Reading the interface between a nanobody and a DUF4919 domain protein

The most distinctive residue of this site is an arginine on one of the target's helices. Its long, positively charged side chain is reached by two different loops of the binder, and around it lies a mixed surface: greasy leucine and isoleucine, a tyrosine, and several charged residues of both signs. The target is a DUF4919 domain-containing protein from Janibacter, and the binder is a nanobody, a single antibody domain that makes most of its contacts through three loops, CDR1, CDR2 and CDR3. All structures here are computed, and every verdict on binding comes from a prediction model, not from a laboratory test.

Target sequence: MTEAHAQTLRELVTRYLTEQTPANLAALRHAVRSSGSFDPDVDLRGVIPLLEAGRHREALDAVHAKMPGAALNPLAHRLLAAAHEALGDDDAARREATLHTLSVASVLATGDGTQERPWSVLRVADEYDVMRAKGVTPRRQATRTVDGRVVDVHEVVDGPDVWFVLDPA
Starting nanobody sequence: QVQLVESGGGLVQPGGSLRLSCAASGFTVGFASMYWVRQAPGKGPEWLSHMQAFGDIAKYTDSVKGRFTISRDNAKNTLYLQMNSLKPDDTAVYYCVATPLSDPRVLYWGQGTQVTVSS

Backbone model:
């Protein structure tokens, strides 16, 4: 990651945190997607065993290796917060907890999760992280193409289906 | 290998209390979404309560809100359901269910524990 790109991303995160408008979100998402580390198939589940084993510094290193491309992935920020908390770095833990909350809110702001107004995500992993934060229990996922857009539909326990679309950039 | 083992069921009089336990192995309860589900004879499953991974905030279905309390003990890797003011309608098999963050598409079920509320 170049220093200039990292500085721009930090500025855009601060801007969106300060004023959560669609325009500020679009600019932030564009910067994340344009980063060299952006991976639409990011999978941070391998970090969980590190936290379970008390290997907190290694957990931080593993998540940071995916940044800035994993910015706004709710699990990424939650894992960072958990690792910092365990290491006693309360300021960093609070910053990452705030970014976790912002990451979830950013997806919820794009729609209502219905077929008509699906939530827009940068990555498939974000779908599962948002459902977890909402207390929605997915049972089955189906992928469809609607008007040239890839749409993920989740059957959920005790509720209507939940709909996501991958952000087209 | 993921395993969930419920205990603490039994026969209790109306108005009584029970505490169910669910001992988990193969994953960490704090890194999983955890649920209590019951199934009465001849009825479909009723999802009573859950706690999200990383979270301590619990949610409840209306039929048990105010009477039942879900909690977890991360040191013992165990989920609990405290059931107060029990009614005959609470008679069911109670299941512990989990969705670990490492495997979010799968619901792991325990074998269940019987709760019978009768005079």
């Amino acid at each position: 990651m170049t220093e200039a790109h990292a500085q721009t991303l930090r500025e855009l995160v601060t801007r969106y945190l300060t004023e959560q408008t669609p325009a500020n979100l679009a600019a932030l998402r564009h910067a994340v997607r344009s980063s060299g580390s952006f991976d639409p198939d990011v999978d941070l589940r391998g970090v969980i065993p590190l936290l379970e084993a008390g290997r907190h510094r290694e957990a931080l290193d593993a998540v940071h290796a995916k940044m800035p491309g994993a910015a706004l992935n709710p699990l990424a920020h939650r894992l960072l917060a958990a690792a910092h908390e365990a290491l006693g770095d309360d300021d960093a833990a609070r910053r990452e907890a705030t970014l976790h909350t912002l990451s979830v809110a950013s997806v919820l702001a794009t729609g209502d999760g219905t077929q008509e107004r699906p939530w827009s995500v940068l990555r498939v992993a974000d779908e599962y992280d948002v459902m977890r934060a909402k207390g929605v229990t997915p049972r089955r996922q189906a992928t469809r193409t609607v008007d040239g857009r890839v749409v993920d539909v989740h059957e959920v326990v005790d509720g209507p289906d939940v709909w996501f679309v991958l952000d087209p950039a | 290998q993921v395993q969930l083992v419920e205990s603490g069921g039994g026969l209790v009089q109306p108005g009584g209390s029970l505490r169910l336990s669910c001992a988990a192995s193969g994953f960490t309860v704090g890194f999983a979404s955890m649920y209590w589900v019951r199934q009465a004879p001849g009825k479909g499953p009723e999802w009573l309560s859950h706690m999200q991974a990383f979270g301590d905030i619990a949610k409840y279905t209306d039929s048990v809100k105010g009477r039942f309390t879900i909690s977890r003990d991360n040191a013992k890797n165990t989920l609990y359901l405290q059931m107060n003011s029990l009614k005959p309608d609470d008679t069911a098999v109670y299941y512990c269910v989990a969705t670990p963050l490492s495997d979010p598409r799968v619901l792991y079920w325990g074998q269940g524990t019987q709760v019978t509320v009768s005079s």

Numbers run sequentially along each chain. The arginine is the target's Arg132, touched at the start by the binder's Gln52 (CDR2) and Leu101 (CDR3). Each round below altered the working design, the best one so far.

Round one combined Phe27→Leu + Phe31→Asn + Leu101→Tyr. In CDR1, Phe27 only grazed the target's Glu52, while Phe31 lay against its Ile48, Leu51 and Glu52. Leu101 covered Ile48 and Arg132. The model flagged a possible affinity loss, a large one, and the working design stayed as it was. No dependable placement emerged, so there are no new contacts to read. Replacing Phe31 with small, polar Asn may have cost greasy contact, but the three changes cannot be separated.

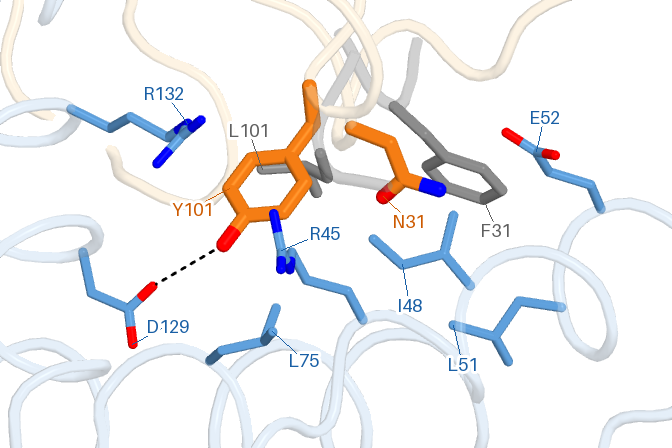
Close-up of Leu101→Tyr and Phe31→Asn, with old side chains gray, new ones orange and the target's Arg45, Ile48, Leu51, Glu52, Leu75, Asp129 and Arg132 blue. Each close-up shows one of several predicted models, with close polar atoms joined by dashes; the text goes by what most predictions agree on, which may be fewer bonds.

Round two tried Phe31→Glu + Ala53→Glu + Leu101→Trp. Phe31 and Leu101 had the contacts just described; Ala53, in CDR2, came only marginally near the target's Arg132. Once these mutations were introduced, the predicted interaction weakened greatly, and none was kept. Again the model gave no trustworthy pose. One plausible factor is that Glu31 would bring negative charge towards the target's Glu52, though the trio was never split.

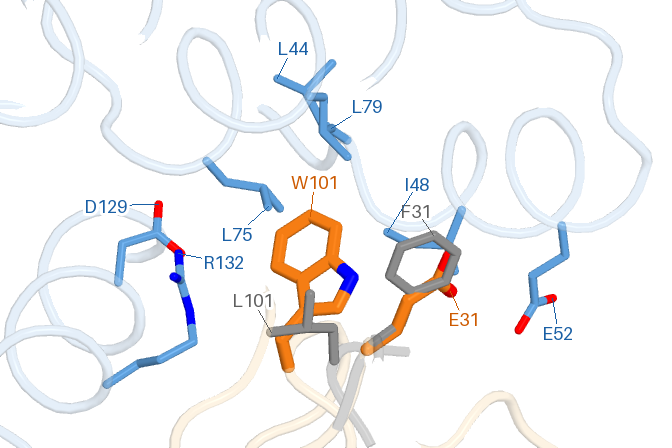
Close-up of Leu101→Trp and Phe31→Glu, laid onto the earlier design's pose, with the target's Leu44, Ile48, Glu52, Leu75, Leu79, Asp129 and Arg132.

Round three changed one CDR1 residue, Ser33→Asp. Ser33 had only slight contact with the target's Arg132. According to the prediction, the mutation made the binder worse at holding the target, so Ser33 remained. An acid facing an arginine sounds favorable, yet no reliable pose was returned, and the contacts do not explain the result.

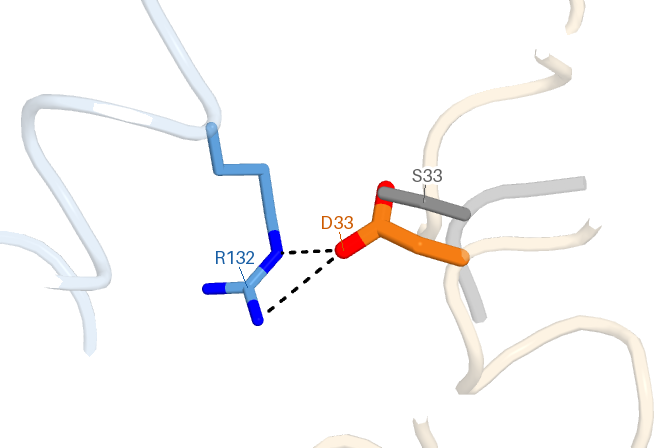
Close-up of Ser33→Asp beside the target's Arg132.

Round four joined Val29→Ile + Phe31→Glu + Gln52→Glu. Val29, in CDR1, had no steady contact with the target; Phe31 still covered Ile48, Leu51 and Glu52, and Gln52 lay against Arg132. The flag was for a possible affinity loss, again large, and the mutations were dropped. The model could not place this variant reliably either. Repulsion between Glu31 and the target's Glu52 remains a candidate cause, but not an isolated one.

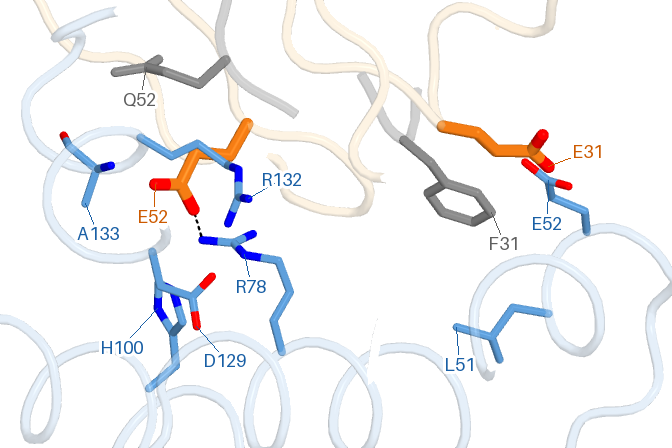
Close-up of Gln52→Glu and Phe31→Glu, with the target's Leu51, Glu52, Arg78, His100, Asp129, Arg132 and Ala133.

Round five made a single CDR3 mutation, Pro104→Met. Pro104 rested against the target's Arg45 and Tyr128. Once Met104 was introduced, the predicted interaction weakened, and Pro104 was retained. Met104 touched the same two residues, so the contact list does not account for the loss. Met is more flexible than Pro, which may matter.

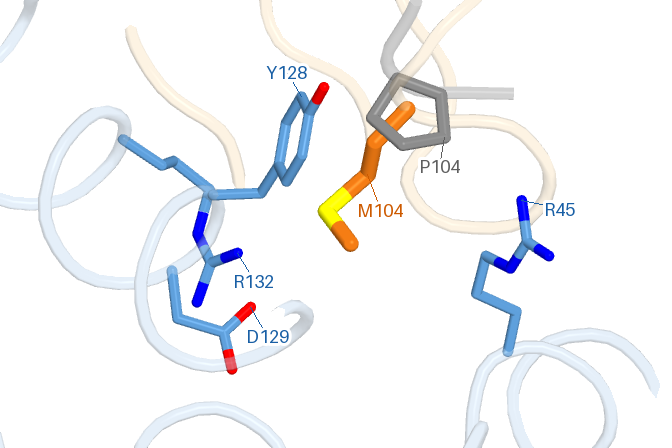
Close-up of Pro104→Met, with the target's Arg45, Tyr128, Asp129 and Arg132.

Round six took Thr99→Arg, also in CDR3. Thr99 had no steady contact with the target. According to the prediction, the mutation made the binder better at holding the target, and Arg99 entered the working design. Its side chain hydrogen-bonded to the backbone of the target's Pro138 and lay against that residue. The likely reason is reach: a long, polar side chain spans a gap that Thr could not.

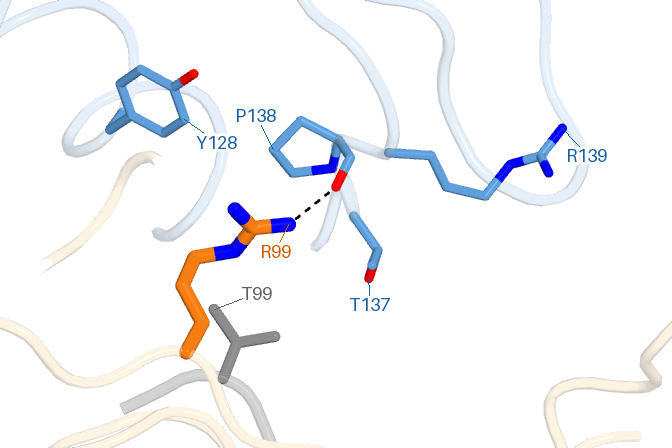
Close-up of Thr99→Arg, with the target's Tyr128, Thr137, Pro138 and Arg139.

Round seven tested Gln52→Trp in CDR2, where Gln52 lay against the target's Arg132. The prediction flagged a possible affinity loss, a large one, and Gln52 stayed. Yet Trp52 was modelled with more contacts: a side-chain hydrogen bond to the backbone of Arg132, and packing against Arg132, Ala133, Lys134 and Gly135. These contacts do not explain the drop; perhaps so bulky a side chain carries a cost they do not show.

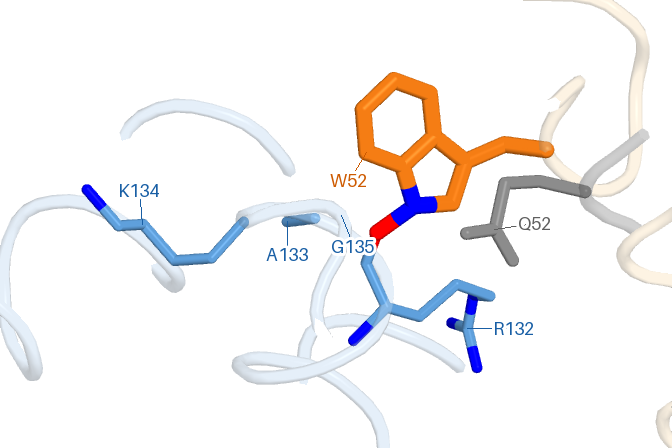
Close-up of Gln52→Trp, with the target's Arg132, Ala133, Lys134 and Gly135.

Round eight brought Phe31→Tyr + Phe54→Glu + Ser102→Asp. Phe31 covered Ile48, Leu51 and Glu52; Phe54, in CDR2, lay over the target's Arg78 and Leu79; Ser102, in CDR3, just reached Arg45 and Ile48. Once the three were introduced, the predicted interaction strengthened, and all were carried forward. Tyr31 kept Ile48 and Glu52, Glu54 formed a salt bridge with Arg78, and Asp102 settled against Arg45 and Ile48. Elsewhere, the binder's Arg105 gained a salt bridge with the target's Asp41, while Thr28 lost a backbone hydrogen bond to Glu52. Added negative charge near two target arginines probably helped, but the credit is shared.

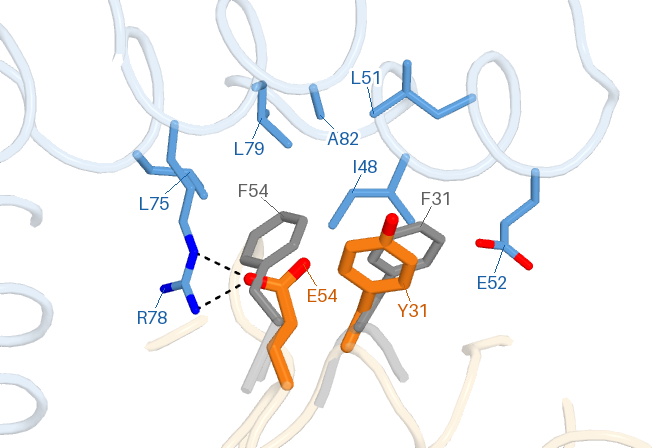
Close-up of Phe31→Tyr and Phe54→Glu, with the target's Ile48, Leu51, Glu52, Leu75, Arg78, Leu79 and Ala82.

Round nine returned to Ser33→Asp, now in this altered setting. Ser33 still had only slight contact with Arg132. According to the prediction, the mutation made the binder better at holding the target, and Asp33 was kept. It formed a salt bridge with Arg132, a pairing of opposite charges. Why the same change fared worse in round three is not clear from the contacts; the surrounding mutations evidently matter.

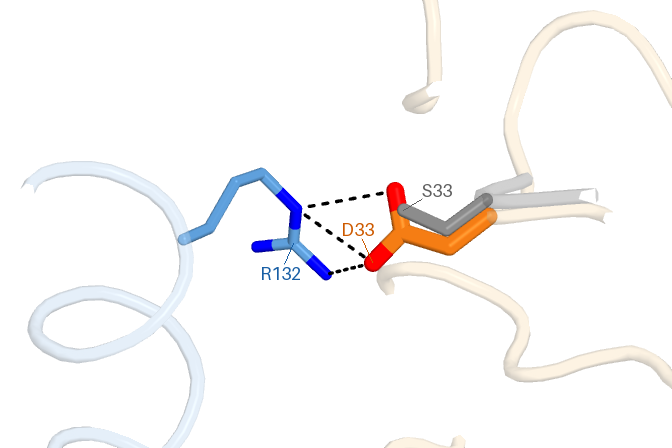
Close-up of Ser33→Asp in the later design, with the target's Arg132.

Round ten tried Tyr35→Phe in CDR1, where Tyr35 lay against the target's Thr137. The flag read possible no-op for affinity, and Tyr35 stayed. Phe35 kept the same contact, which suggests that the ring matters here more than the hydroxyl.

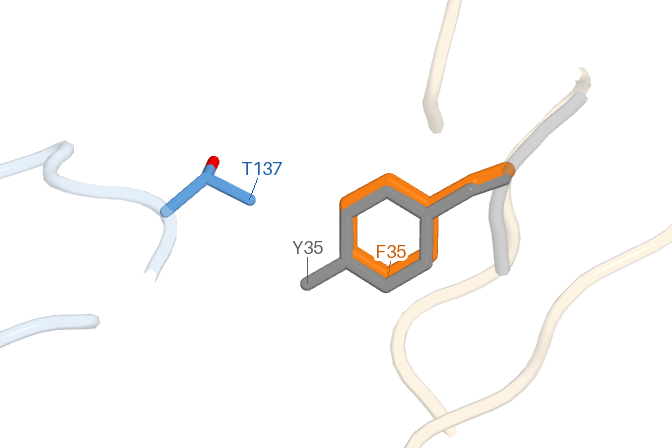
Close-up of Tyr35→Phe, with the target's Thr137.

Round eleven tried Tyr31→His. Tyr31 touched the target's Ile48 and Glu52. Once His31 was introduced, the predicted interaction persisted essentially unaltered, and Tyr31 was retained. His31 met the same two residues, presumably because it too offers a flat, partly polar ring.

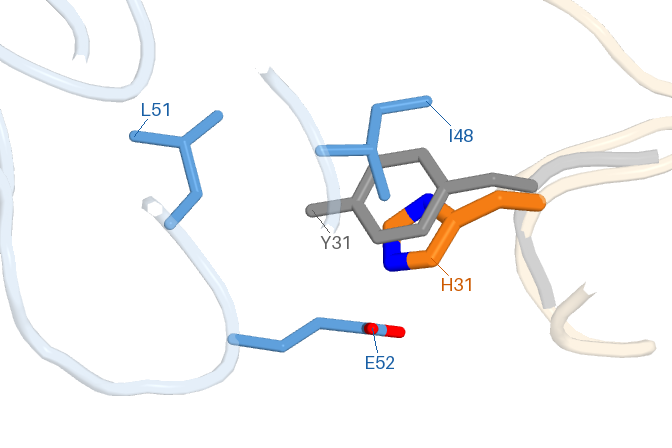
Close-up of Tyr31→His, with the target's Ile48, Leu51 and Glu52.

Round twelve took Asp103→Glu in CDR3, where Asp103 lay against the target's Arg45. According to the prediction, the mutation made the binder no better or worse at holding the target, and Asp103 stayed. Glu103 kept the contact and added a salt bridge with Arg45. Both side chains are acidic, which may be why the exchange was nearly neutral.

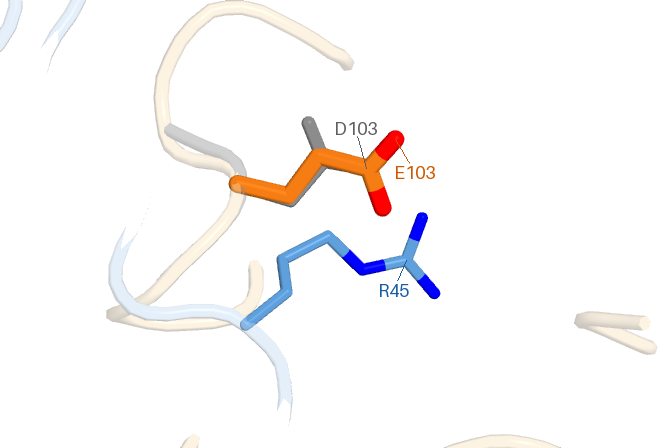
Close-up of Asp103→Glu, with the target's Arg45.

Round thirteen tested Arg105→Trp in CDR3. Arg105 held its salt bridge with the target's Asp41 and lay against Val124. The prediction flagged a possible affinity loss, a large one, and Arg105 was kept. With no dependable pose there are no contacts to compare; Trp's bulk may simply be hard to fit.

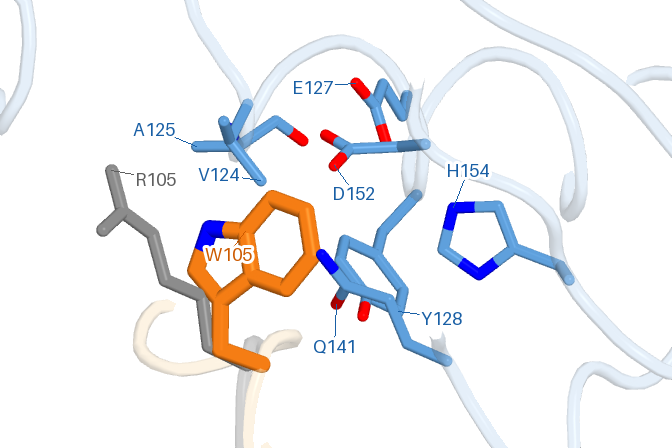
Close-up of Arg105→Trp, laid onto the earlier design's pose, with the target's Val124, Ala125, Glu127, Tyr128, Gln141, Asp152 and His154.

Round fourteen tried Arg105→Phe at the same place, with the same salt bridge and Val124 contact at stake. Once Phe105 was introduced, the predicted interaction persisted about unchanged, and Arg105 stayed. Phe105 lay against Val124, Ala125 and Tyr128, while Pro104 lost its contact with Ala125. Greasy contact may have made up for the lost charge pairing.

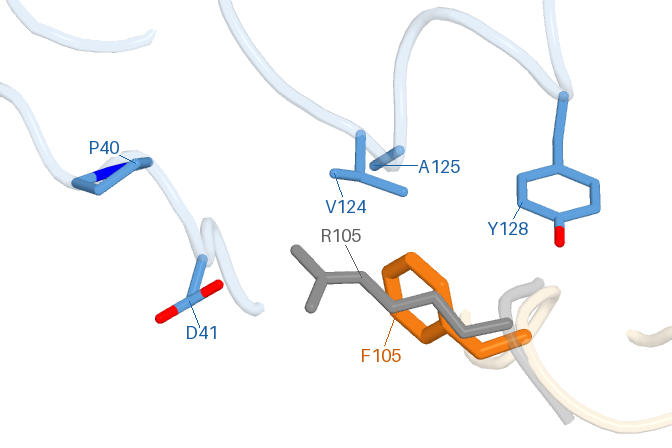
Close-up of Arg105→Phe, with the target's Pro40, Asp41, Val124, Ala125 and Tyr128.

Round fifteen put Arg105→Met against that same pair of contacts. According to the prediction, the binder became no better or worse at holding the target, and Arg105 was again retained. Met105 touched Val124 and Tyr128 without the salt bridge, a similar apparent trade of charge for greasy contact.

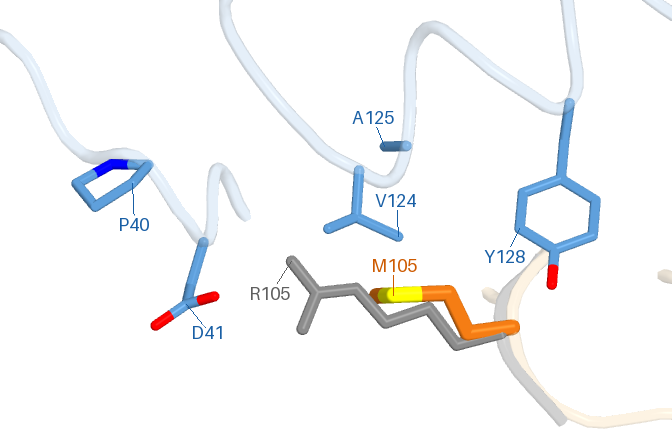
Close-up of Arg105→Met, with the target's Pro40, Asp41, Val124, Ala125 and Tyr128.

The best design overall is therefore the one reached in round nine, carrying Thr99→Arg, Phe31→Tyr, Phe54→Glu, Ser102→Asp and Ser33→Asp. It is predicted to bind far better than the starting nanobody.

Final nanobody sequence: QVQLVESGGGLVQPGGSLRLSCAASGFTVGYADMYWVRQAPGKGPEWLSHMQAEGDIAKYTDSVKGRFTISRDNAKNTLYLQMNSLKPDDTAVYYCVARPLDDPRVLYWGQGTQVTVSS

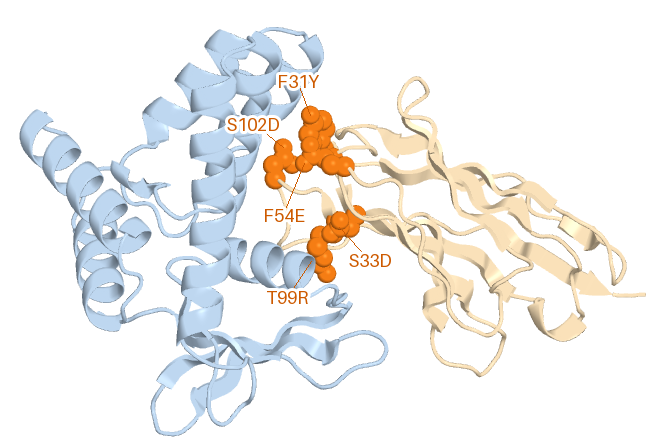
The whole final complex, with the target pale blue, the binder pale orange and the side chains that differ from the start shown as orange spheres.

What does this target want from a binder? The predictions favor acids facing its arginines: Asp33 for Arg132, Glu54 for Arg78, and Asp102 and Asp103 near Arg45. Asp33 helped only in the later setting, and Glu54 and Asp102 were tested only together. Position 99 favors a long, polar side chain that can reach the backbone of Pro138. Position 31 favors a ring beside Ile48 and Glu52, with Tyr and His about equal; Asn and Glu there appeared only in failing combinations. Position 35 accepts Tyr or Phe against Thr137.

At position 105, Arg, Phe and Met are predicted to serve about equally, but Trp is best avoided, as it is at position 52, where Gln is favored. Pro104 is better kept than changed to Met. Leu101 is a cautious keep, since Tyr and Trp were tried there only alongside other changes. Finally, extra contacts are no guarantee: Trp52 gained several and was still predicted to bind far worse.